# Designing an antibody Fv against a Bacillus DNA-binding protein

The target, a DNA-binding protein from Bacillus: MRMNITPELKKWLAQELMITKDVAALLGVSNARVKALVKEGRLIPIKSEEKCTIFLRSEVVILKEELRINRSKFMKKDPKDK

The starting Fv, numbered sequentially along VH and along VL: VH: QVQLQESGPGLVKPSETLSLTCTVSGFSVSKRHMHWVRQAPGKGLEWLGVILQAVLAIWNTPFTSRLTISVDTSKNQFSLKLSSVTAADTAVYYCARSIIRAFDHWGQGTLVTVSS VL: EIVLTQSPDFQSVTPKEKVTITCRASQSIIKSLHWYQQKPDQSPKLLIKHATTLVSGIPSRFSGSGSGTDFTLTINSLEAEDAATYYCQQNIDFQATFGQGTKLEIK

Co-folded model of the target and the binder:
């Protein structure tokens, strides 16, 4: 892996790398729900250890939008979607 | 509408550098993961590399010495350069976007032939 | 490198039959396995993402299953337009790899 470690790269990494509690806060869900999303295959960590799981913000925001859209459909409630 | 379109020379001489550009519309390359994938004639798909949000490039390990991926965010374009090409680099080259690790949109592909 | 091995390499099939294609990973990729269809002279098209999620606009006769190292793409009641080459792909570690492909032809 070839990278130049600049202050700009460090700043990007600090925003891009998220731990489980950061993901929970961004999605507005519990830590337990974040773990369930990983188990369901809806979110994929870049690193997962017993005490530390790391995610990319760029993927979490996509999931956030998907969850928002699904809640909007669910709250509008149309049982017959054609 | 999401569209990706590869462009560049269709013929490259051995030992020279292959250079391609992917022009993107419908989303910003600075907010997504953008990939290059190739397919030699009659062969399978081979991933070349990715650039994450126009910041961090990751290459397929065998290509680390020859491959550069770069972005021009003002034109919403990203580019591939592959140096020191041989006949083995003859392929259809695709650009693609990933959404949570899956390639959901692909360009049409462009054939690059490496020949004297 | 994570190697994906598909089976079979080639299959000649009759319309309306059920088709099963397998993909085996050399190490666990959890559910980070995706399936593509490629018709001659066309780009690949994403069918199934994250092992089991059917992509919007893809016919419901396509389904995916599996987790860990063993994955399956199923075409329930094959149609003539499904003649194509199918690839599995993983990207759990940002070193993406594809299976070697499975070519389906119509008898």
């Amino acid at each position: 892996m070839r990278m130049n470690i600049t202050p700009e790269l460090k700043k990007w990494l600090a925003q891009e790398l998220m731990i489980t509690k950061d993901v929970a806060a961004l999605l507005g869900v519990s830590n337990a729900r974040v773990k369930a999303l990983v188990k369901e295959g809806r979110l994929i960590p870049i690193k997962s250890e017993e005490k530390c799981t790391i995610f990319l913000r760029s993927e979490v925001v996509i999931l956030k939008e998907e969850l928002r859209i699904n809640r909007s459909k669910f709250m509008k409630k149309d049982p017959k979607d054609k | 509408q999401v569209q990706l379109q590869e462009s560049g020379p269709g013929l490259v001489k051995p030992s020279e550098t292959l250079s391609l550009t992917c022009t993107v519309s419908g989303f910003s390359v600075s907010k997504r993961h953008m990939h290059w994938v190739r397919q030699a004639p009659g062969k399978g798909l081979e991933w070349l590399g990715v650039i994450l949000q126009a910041v961090l490039a990751i290459w397929n390990t065998p290509f680390t010495s020859r491959l550069t991926i770069s972005v021009d965010t003002s034109k919403n374009q990203f580019s591939l350069k592959l140096s020191s090409v041989t006949a083995a680099d003859t392929a259809v080259y695709y650009c693609a976007r990933s959404i949570i690790r899956a390639f959901d949109h692909w360009g049409q592909g462009t054939l690059v032939t490496v020949s004297s | 490198e994570i190697v994906l091995t598909q089976s079979p390499d080639f299959q000649s099939v009759t319309p309306k039959e059920k088709v099963t294609i397998t993909c085996r990973a050399s190490q666990s990729i959890i559910k980070s396995l995706h399936w593509y269809q490629q018709k001659p002279d066309q780009s690949p098209k994403l069918l199934i993402k994250h092992a089991t999620t059917l992509v919007s606009g893809i016919p419901s006769r396509f389904s995916g299953s599996g987790s860990g190292t063993d994955f399956t793409l199923t075409i329930n009641s094959l149609e003539a337009e499904d003649a194509a080459t199918y690839y599995c792909q993983q990207n759990i570690d940002f070193q993406a790899t594809f299976g070697q492909g499975t070519k389906l032809e119509i008898k």

Every structure and binding effect here was computed, and none was measured.

Mutant 1 put methionine in place of VH Leu52, which lay against target Trp12, and tyrosine in place of VL Ser32, which lay against target Ile44. This variant was predicted to bind far worse than the start, which remained the current lead. The methionine only grazed target Trp12 and Leu56, while the tyrosine still met Ile44. Looser packing on the tryptophan or crowding by the tyrosine ring could have been responsible.

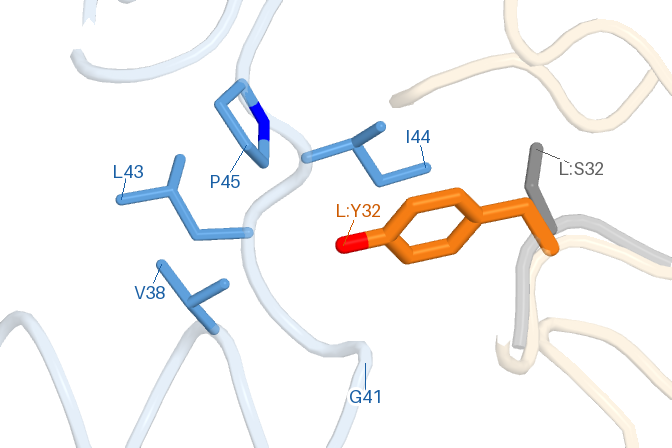
Tyrosine in place of VL Ser32 near target Ile44 and Pro45, with the old side chain gray, the new one orange and target residues blue. In every panel, a dashed line is a polar contact in that particular model; the discussion ignores those that don't recur across predictions.

Mutant 2 put asparagine in place of both VH His33 and VH Arg101. The histidine had hydrogen-bonded to target Ser58 and touched Glu59; the arginine had formed a salt bridge with Glu59 and a hydrogen bond to the Ile44 backbone. With these swaps, the Fv was expected to bind far less avidly. No reliable pose emerged, perhaps because short, neutral asparagine could not supply the arginine's reach or charge.

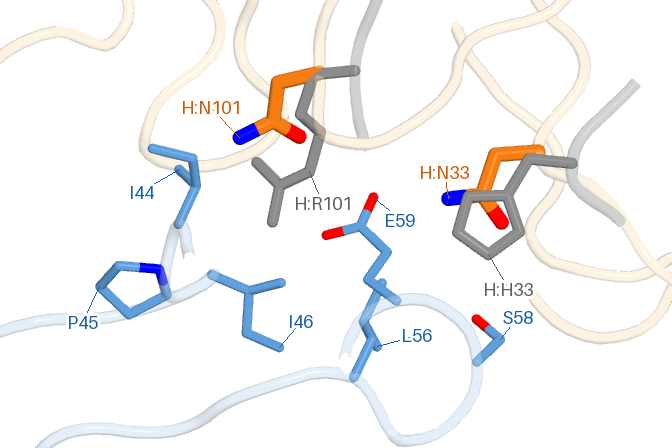
Asparagine in place of VH Arg101 and VH His33, near target Ile44, Ser58 and Glu59.

Mutant 3 had aspartate in place of VH Val55, which rested on target Trp12, and serine in place of VH Arg101, the partner of target Glu59. As modelled, it bound much more weakly than the current lead. Its placement was uncertain. Losing the salt bridge and bringing a negative charge toward an aromatic ring were both plausible costs.

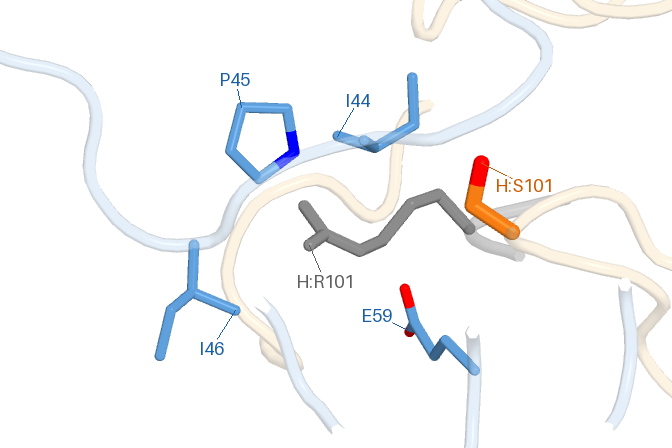
Serine in place of VH Arg101, near target Ile44 and Glu59.

Mutant 4 put valine in place of VH Leu52, beside target Trp12, and threonine in place of VH Arg101, beside target Ile44 and Glu59. The pair seemed to diminish predicted affinity sharply. Again no dependable pose appeared, and both shorter side chains may have fallen short of their partners.

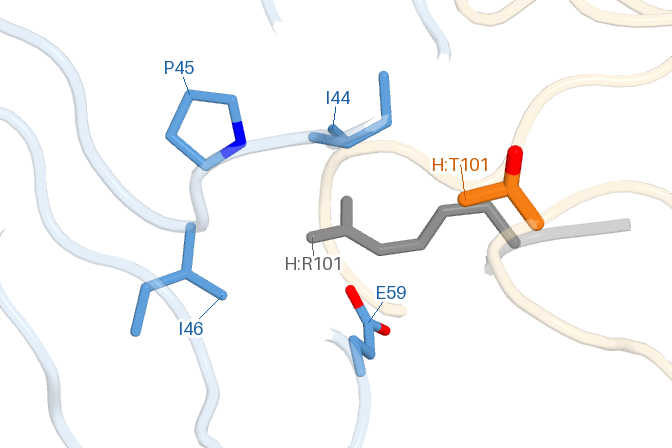
Threonine in place of VH Arg101, near target Ile44 and Glu59.

Mutant 5 put tyrosine in place of VH Trp59, which leaned on target Arg2, and glycine in place of VL Ser32, which touched target Ile44. Against the current lead, these swaps raised computed affinity, and both were carried forward. The tyrosine made no lasting contact and the glycine only brushed Ile44, but VL Ile92 now packed against that target residue. The backbone hydrogen bonds from VH Thr64 and VH Leu67 to target Arg2 disappeared, as did the salt bridge from VL Lys49 to target Glu66. Removing the serine side chain may have allowed a closer hydrophobic fit, though the contacts explained the gain only partly.

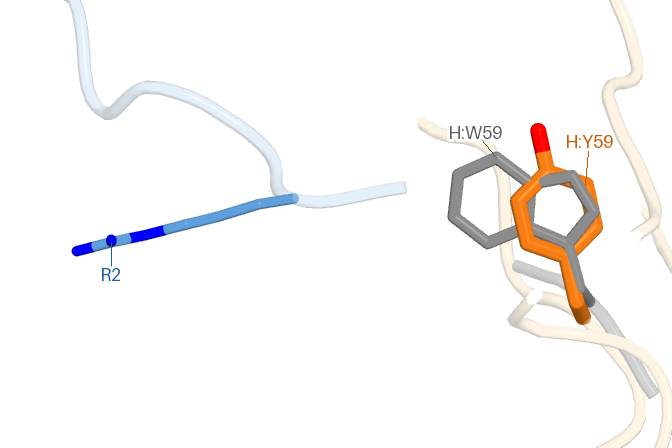
Tyrosine in place of VH Trp59, with target Arg2.

Mutant 6 had isoleucine in place of VH Arg32, which by now only skimmed target Ile62, and tyrosine in place of VH Arg101, still paired with target Glu59. In the prediction it behaved as a badly compromised binder. It found no convincing pose, suggesting that a large neutral ring was no substitute for a positive charge.

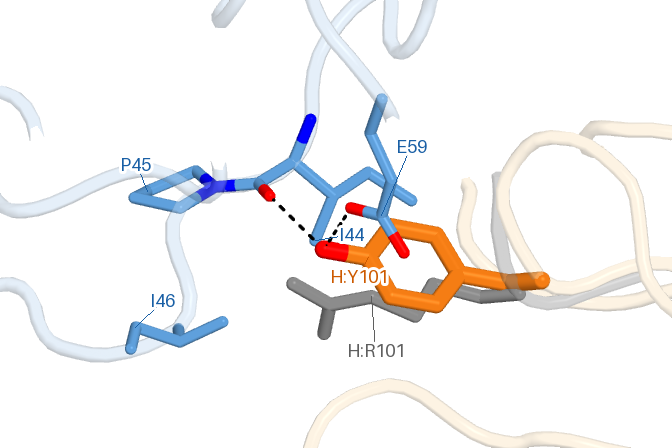
Tyrosine in place of VH Arg101, near target Ile44 and Glu59.

Mutant 7 put threonine in place of VH Ala57, which grazed target Met3, and methionine in place of VH Ile100, which sat against target Ile44, Glu59 and Ile62. This variant was predicted to bind worse. The threonine stayed marginal, the methionine traded target Ile44 for Leu43, and VL His50 lost its hold on target Gly41. The longer, unbranched side chain may have disturbed the neighboring fit.

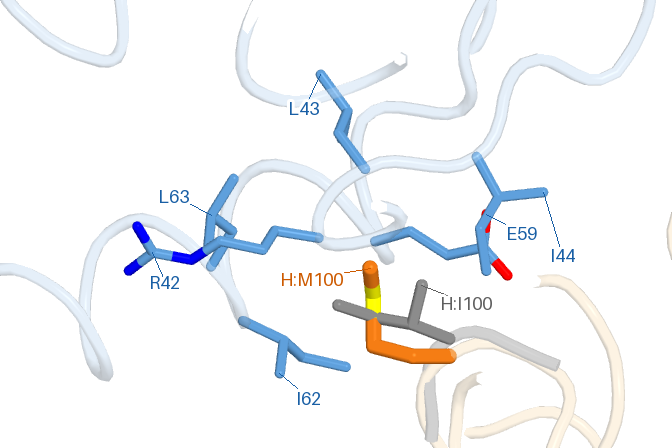
Methionine in place of VH Ile100, near target Leu43, Ile44, Glu59 and Ile62.

Mutant 8 put isoleucine in place of VH Leu52 and serine in place of VH Gln53. Both old residues had touched target Trp12, and the glutamine had hydrogen-bonded to target Ser58. With these swaps, the Fv was expected to bind much as before, and neither was kept. The isoleucine preserved the Trp12 contact, the serine scarcely reached the target, and VH Ile100 picked up target Leu63. That added packing may have offset the lost hydrogen bond.

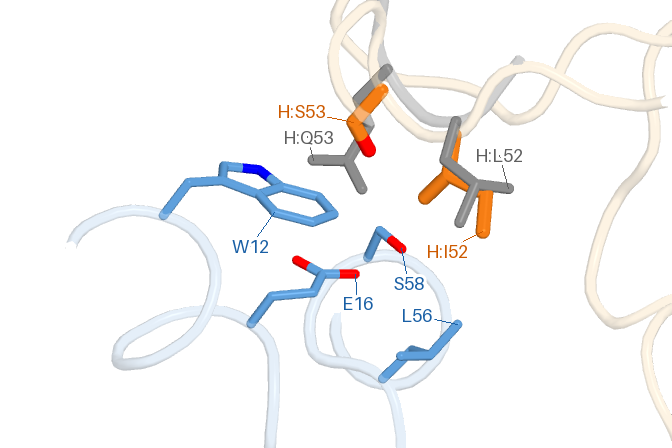
Serine in place of VH Gln53 and isoleucine in place of VH Leu52, near target Trp12, Glu16 and Ser58.

Mutant 9 had leucine in place of VH Ile99, which touched target Ile62, and isoleucine in place of VL Phe94, which covered target Ile46 and Leu56. As modelled, it bound more strongly than the current lead and took over that role. The leucine kept Ile62, and the isoleucine kept only Ile46. Nearby, VH Ile100 exchanged target Ile44 for Leu63, and VL Ile30 gained target Pro45. The reshaped side chains probably let the surrounding loops settle better, although neither swap could be credited alone.

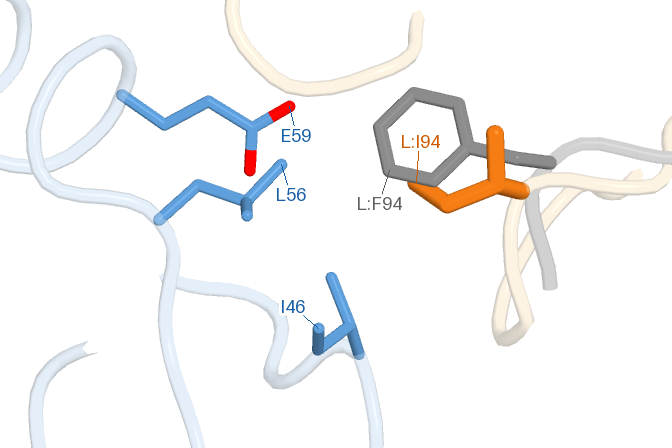
Isoleucine in place of VL Phe94, near target Ile46 and Leu56.

Mutant 10 put alanine in place of VH Gln53, now hydrogen-bonded to target Glu16 and Ser58, and isoleucine in place of VH Leu56, which lay on target Met3 and Trp12. The pair seemed to diminish predicted affinity greatly. The isoleucine retained those partners, but the alanine merely brushed Trp12. VH Leu52 also came away from target Trp12, and VH Ile100 from target Glu59. Since serine had been tolerated at VH position 53 in an earlier background, this wider loosening may have mattered alongside the missing hydrogen bonds.

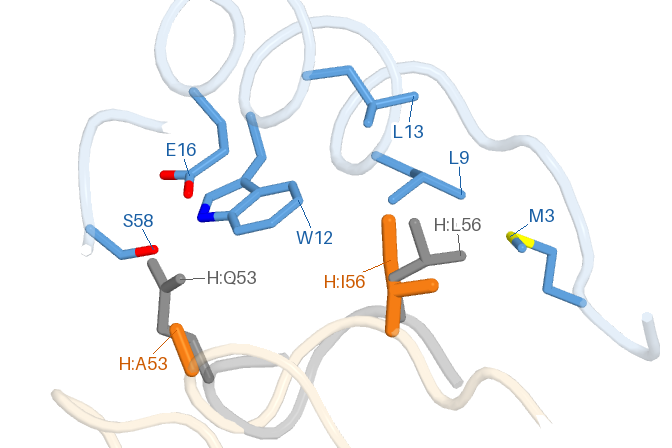
Isoleucine in place of VH Leu56 and alanine in place of VH Gln53, near target Met3, Trp12, Glu16 and Ser58.

Mutant 11 put valine in place of VH Ile100, which met target Glu59, Ile62 and Leu63, and asparagine in place of VL His50, which lay on target Gly41 and Ile44 and hydrogen-bonded to the Gly41 backbone. Relative to the current lead, computed affinity fell steeply. The valine no longer reached Leu63, and the asparagine kept the hydrogen bond without the packing. Although VL Lys31 gained target Glu40, VH His33 slipped off target Glu59 and VH Gln53 off target Ser58. The smaller side chains likely left the interface underfilled.

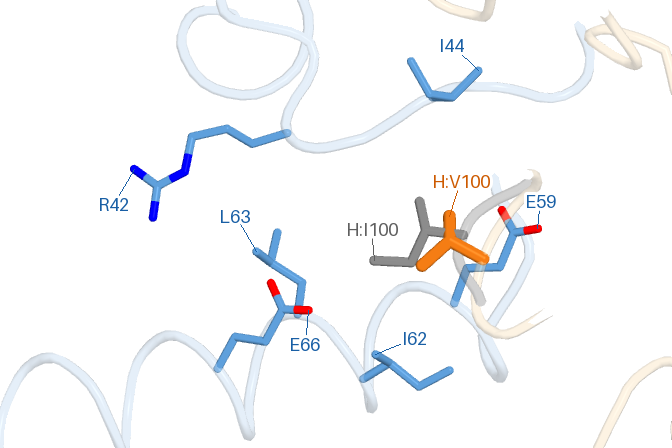
Valine in place of VH Ile100, near target Glu59, Ile62 and Leu63.

Mutant 12 had asparagine in place of VH Gln53, the partner of target Glu16 and Ser58, and methionine in place of VL His50, the partner of target Gly41 and Ile44. In the prediction it behaved as a weaker binder. The asparagine only skimmed target Trp12 and Ser58, while the methionine kept the histidine's packing without its hydrogen bond. VL Ile30 also lost target Pro45. The missing polar bonds offered a likely explanation, since asparagine is shorter than glutamine and a methionine side chain has no donor.

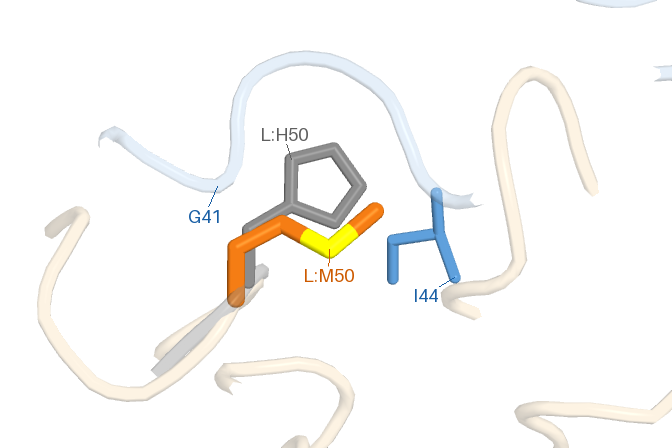
Methionine in place of VL His50, near target Gly41 and Ile44.

Mutant 13 put glutamate in place of VH His33, which engaged target Ser58 and Glu59, and valine in place of VL Ile92, which touched target Ile44. This variant was predicted to bind far worse. The valine still met Ile44, but the glutamate sat close to the equally negative Glu59, and VL Ile30 lost target Pro45. Charge repulsion was the likeliest cause.

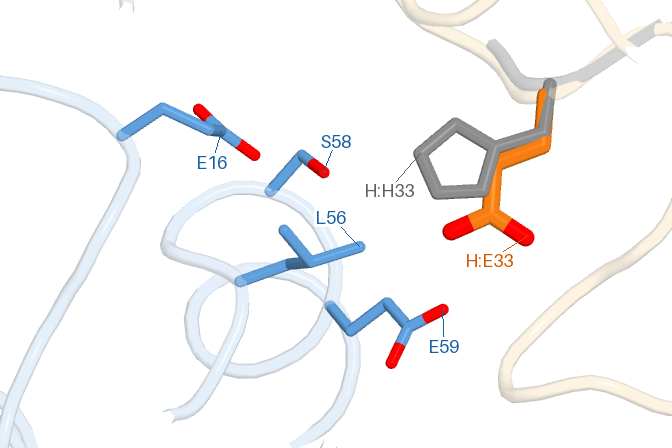
Glutamate in place of VH His33, near target Ser58 and Glu59.

Mutant 14 put tyrosine in place of VH Val55, next to target Trp12, and proline in place of VH Arg101. In the current lead, that arginine bonded to the target backbone at Ile44 and Pro45, lay along Ile44 and Ile46, and held Glu59 through both its charge and its own backbone. With these swaps, the Fv was expected to bind far less avidly. It could not be placed with confidence. Proline lacks both the charge and a backbone NH, so it probably could not sustain that network.

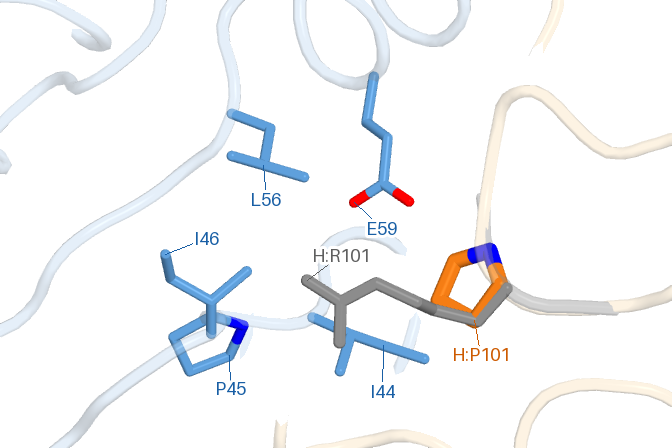
Proline in place of VH Arg101, laid onto the earlier design's pose near target Ile44, Pro45 and Glu59.

Mutant 15 had threonine in place of VH Ile100, which packed against target Glu59, Ile62 and Leu63, and valine in place of VH Arg101, which linked target Glu59 with Ile44 and Pro45. As modelled, it bound much more weakly than the current lead. No trustworthy pose resulted. The swaps presumably weakened the hydrophobic and charged anchors of CDR-H3 together.

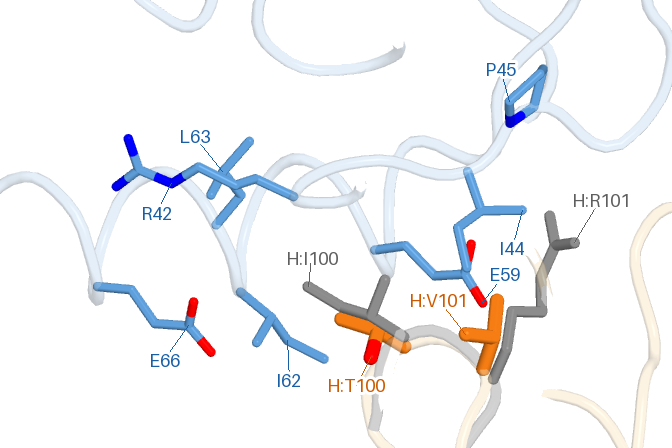
Valine in place of VH Arg101 and threonine in place of VH Ile100, laid onto the earlier design's pose near target Ile44, Glu59 and Ile62.

Mutant 16 put valine in place of VH Ala57, which hardly reached target Met3, and isoleucine in place of VH Arg101, the partner of target Glu59. The pair seemed to diminish predicted affinity severely. The pose was again unresolved, consistent with hydrophobic bulk being unable to replace the arginine's polar bonds.

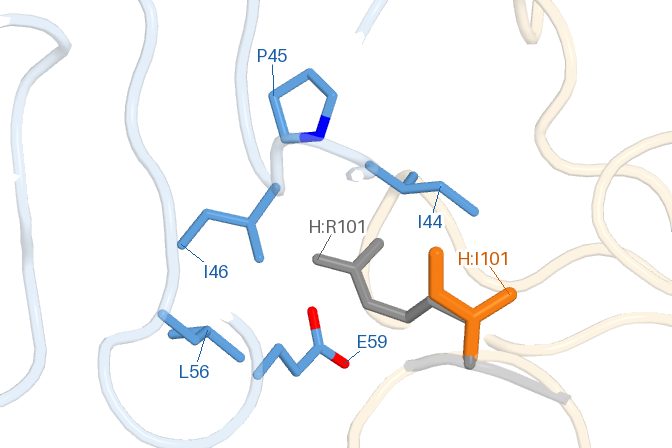
Isoleucine in place of VH Arg101, laid onto the earlier design's pose near target Ile44, Ile46 and Glu59.

Mutant 17 put leucine in place of VH Val55 and tryptophan in place of VH Leu56. Both old residues had rested on target Trp12, and the latter also on Met3. Against the current lead, the swaps lowered computed affinity by a wide margin. Both new residues still met Trp12, but the tryptophan traded target Met3 for Glu8 and Leu9. VH Ile58 gained target Met1, while VH Gln53 lost its bond to target Ser58 and VL Ile92 left target Ile44. The extra bulk may have shifted the Fv off more useful contacts.

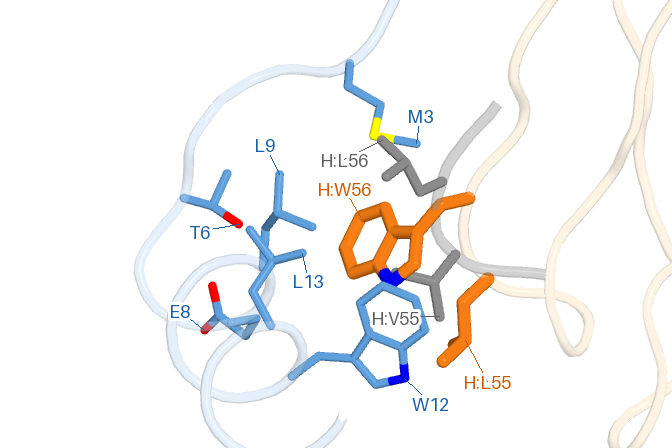
Tryptophan in place of VH Leu56 and leucine in place of VH Val55, near target Met3, Glu8, Leu9 and Trp12.

Mutant 18 again put isoleucine in place of VH Arg32, at the fringe of target Ile62, and tyrosine in place of VH Arg101, which held target Glu59, this time in the newer lead. In the prediction it behaved as a heavily compromised binder. It had no well-defined pose, suggesting that the intervening swaps could not make up for the lost arginine bonds.

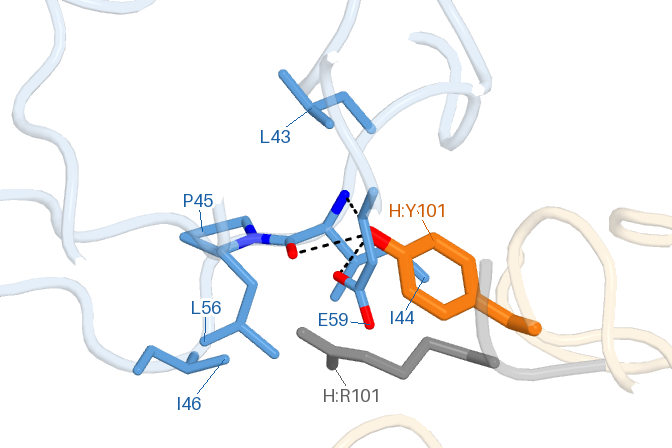
Tyrosine in place of VH Arg101, near target Ile44, Pro45, Ile46 and Glu59.

The best design overall was mutant 9. It carried tyrosine in place of VH Trp59, leucine in place of VH Ile99, glycine in place of VL Ser32 and isoleucine in place of VL Phe94. It was predicted to bind far better than the start, with moderate confidence in the modelled interface.

Its sequence: VH: QVQLQESGPGLVKPSETLSLTCTVSGFSVSKRHMHWVRQAPGKGLEWLGVILQAVLAIYNTPFTSRLTISVDTSKNQFSLKLSSVTAADTAVYYCARSLIRAFDHWGQGTLVTVSS VL: EIVLTQSPDFQSVTPKEKVTITCRASQSIIKGLHWYQQKPDQSPKLLIKHATTLVSGIPSRFSGSGSGTDFTLTINSLEAEDAATYYCQQNIDIQATFGQGTKLEIK

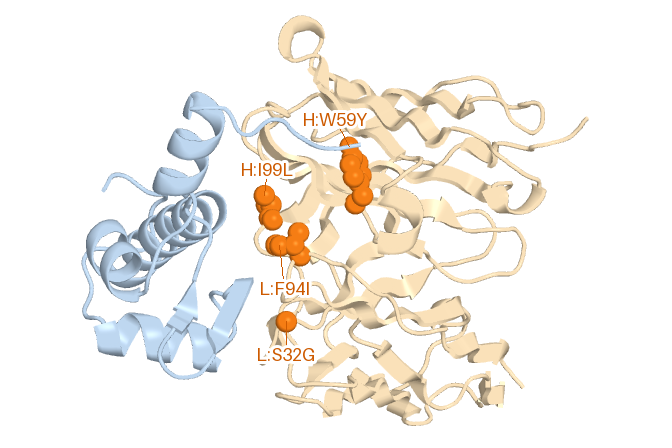
The whole final complex, with the target pale blue, the binder pale orange and the side chains that differ from the start as orange spheres.

What did this target want from a binder? Most consistently, the predictions favored arginine at VH 101, pairing with target Glu59 and bonding to the backbone of Ile44 and Pro45. Every mutant without it fared far worse, though each also carried another swap. Around it, they favored side chains that could both pack and hydrogen-bond: VH His33 at target Ser58, VH Gln53 at target Glu16 and Ser58, and VL His50 at target Gly41. The glutamine was not always required, since one mutant with serine there held level.

Elsewhere, the predictions favored medium-sized aliphatic side chains. VH Leu52, Val55 and Leu56 gathered around target Trp12, VH Leu99 and Ile100 covered the target helix at Ile62 and Leu63, and VL Ile30, Ile92 and Ile94 covered target Ile44 through Ile46. Glycine at VL 32 accompanied a gain, and the contacts with target Arg2 and Glu66 appeared dispensable. As far as paired swaps could show, the things to avoid were a negative charge beside target Glu59, added bulk at VH 55 and 56, and a shorter, unbranched or polar replacement for VH Ile100.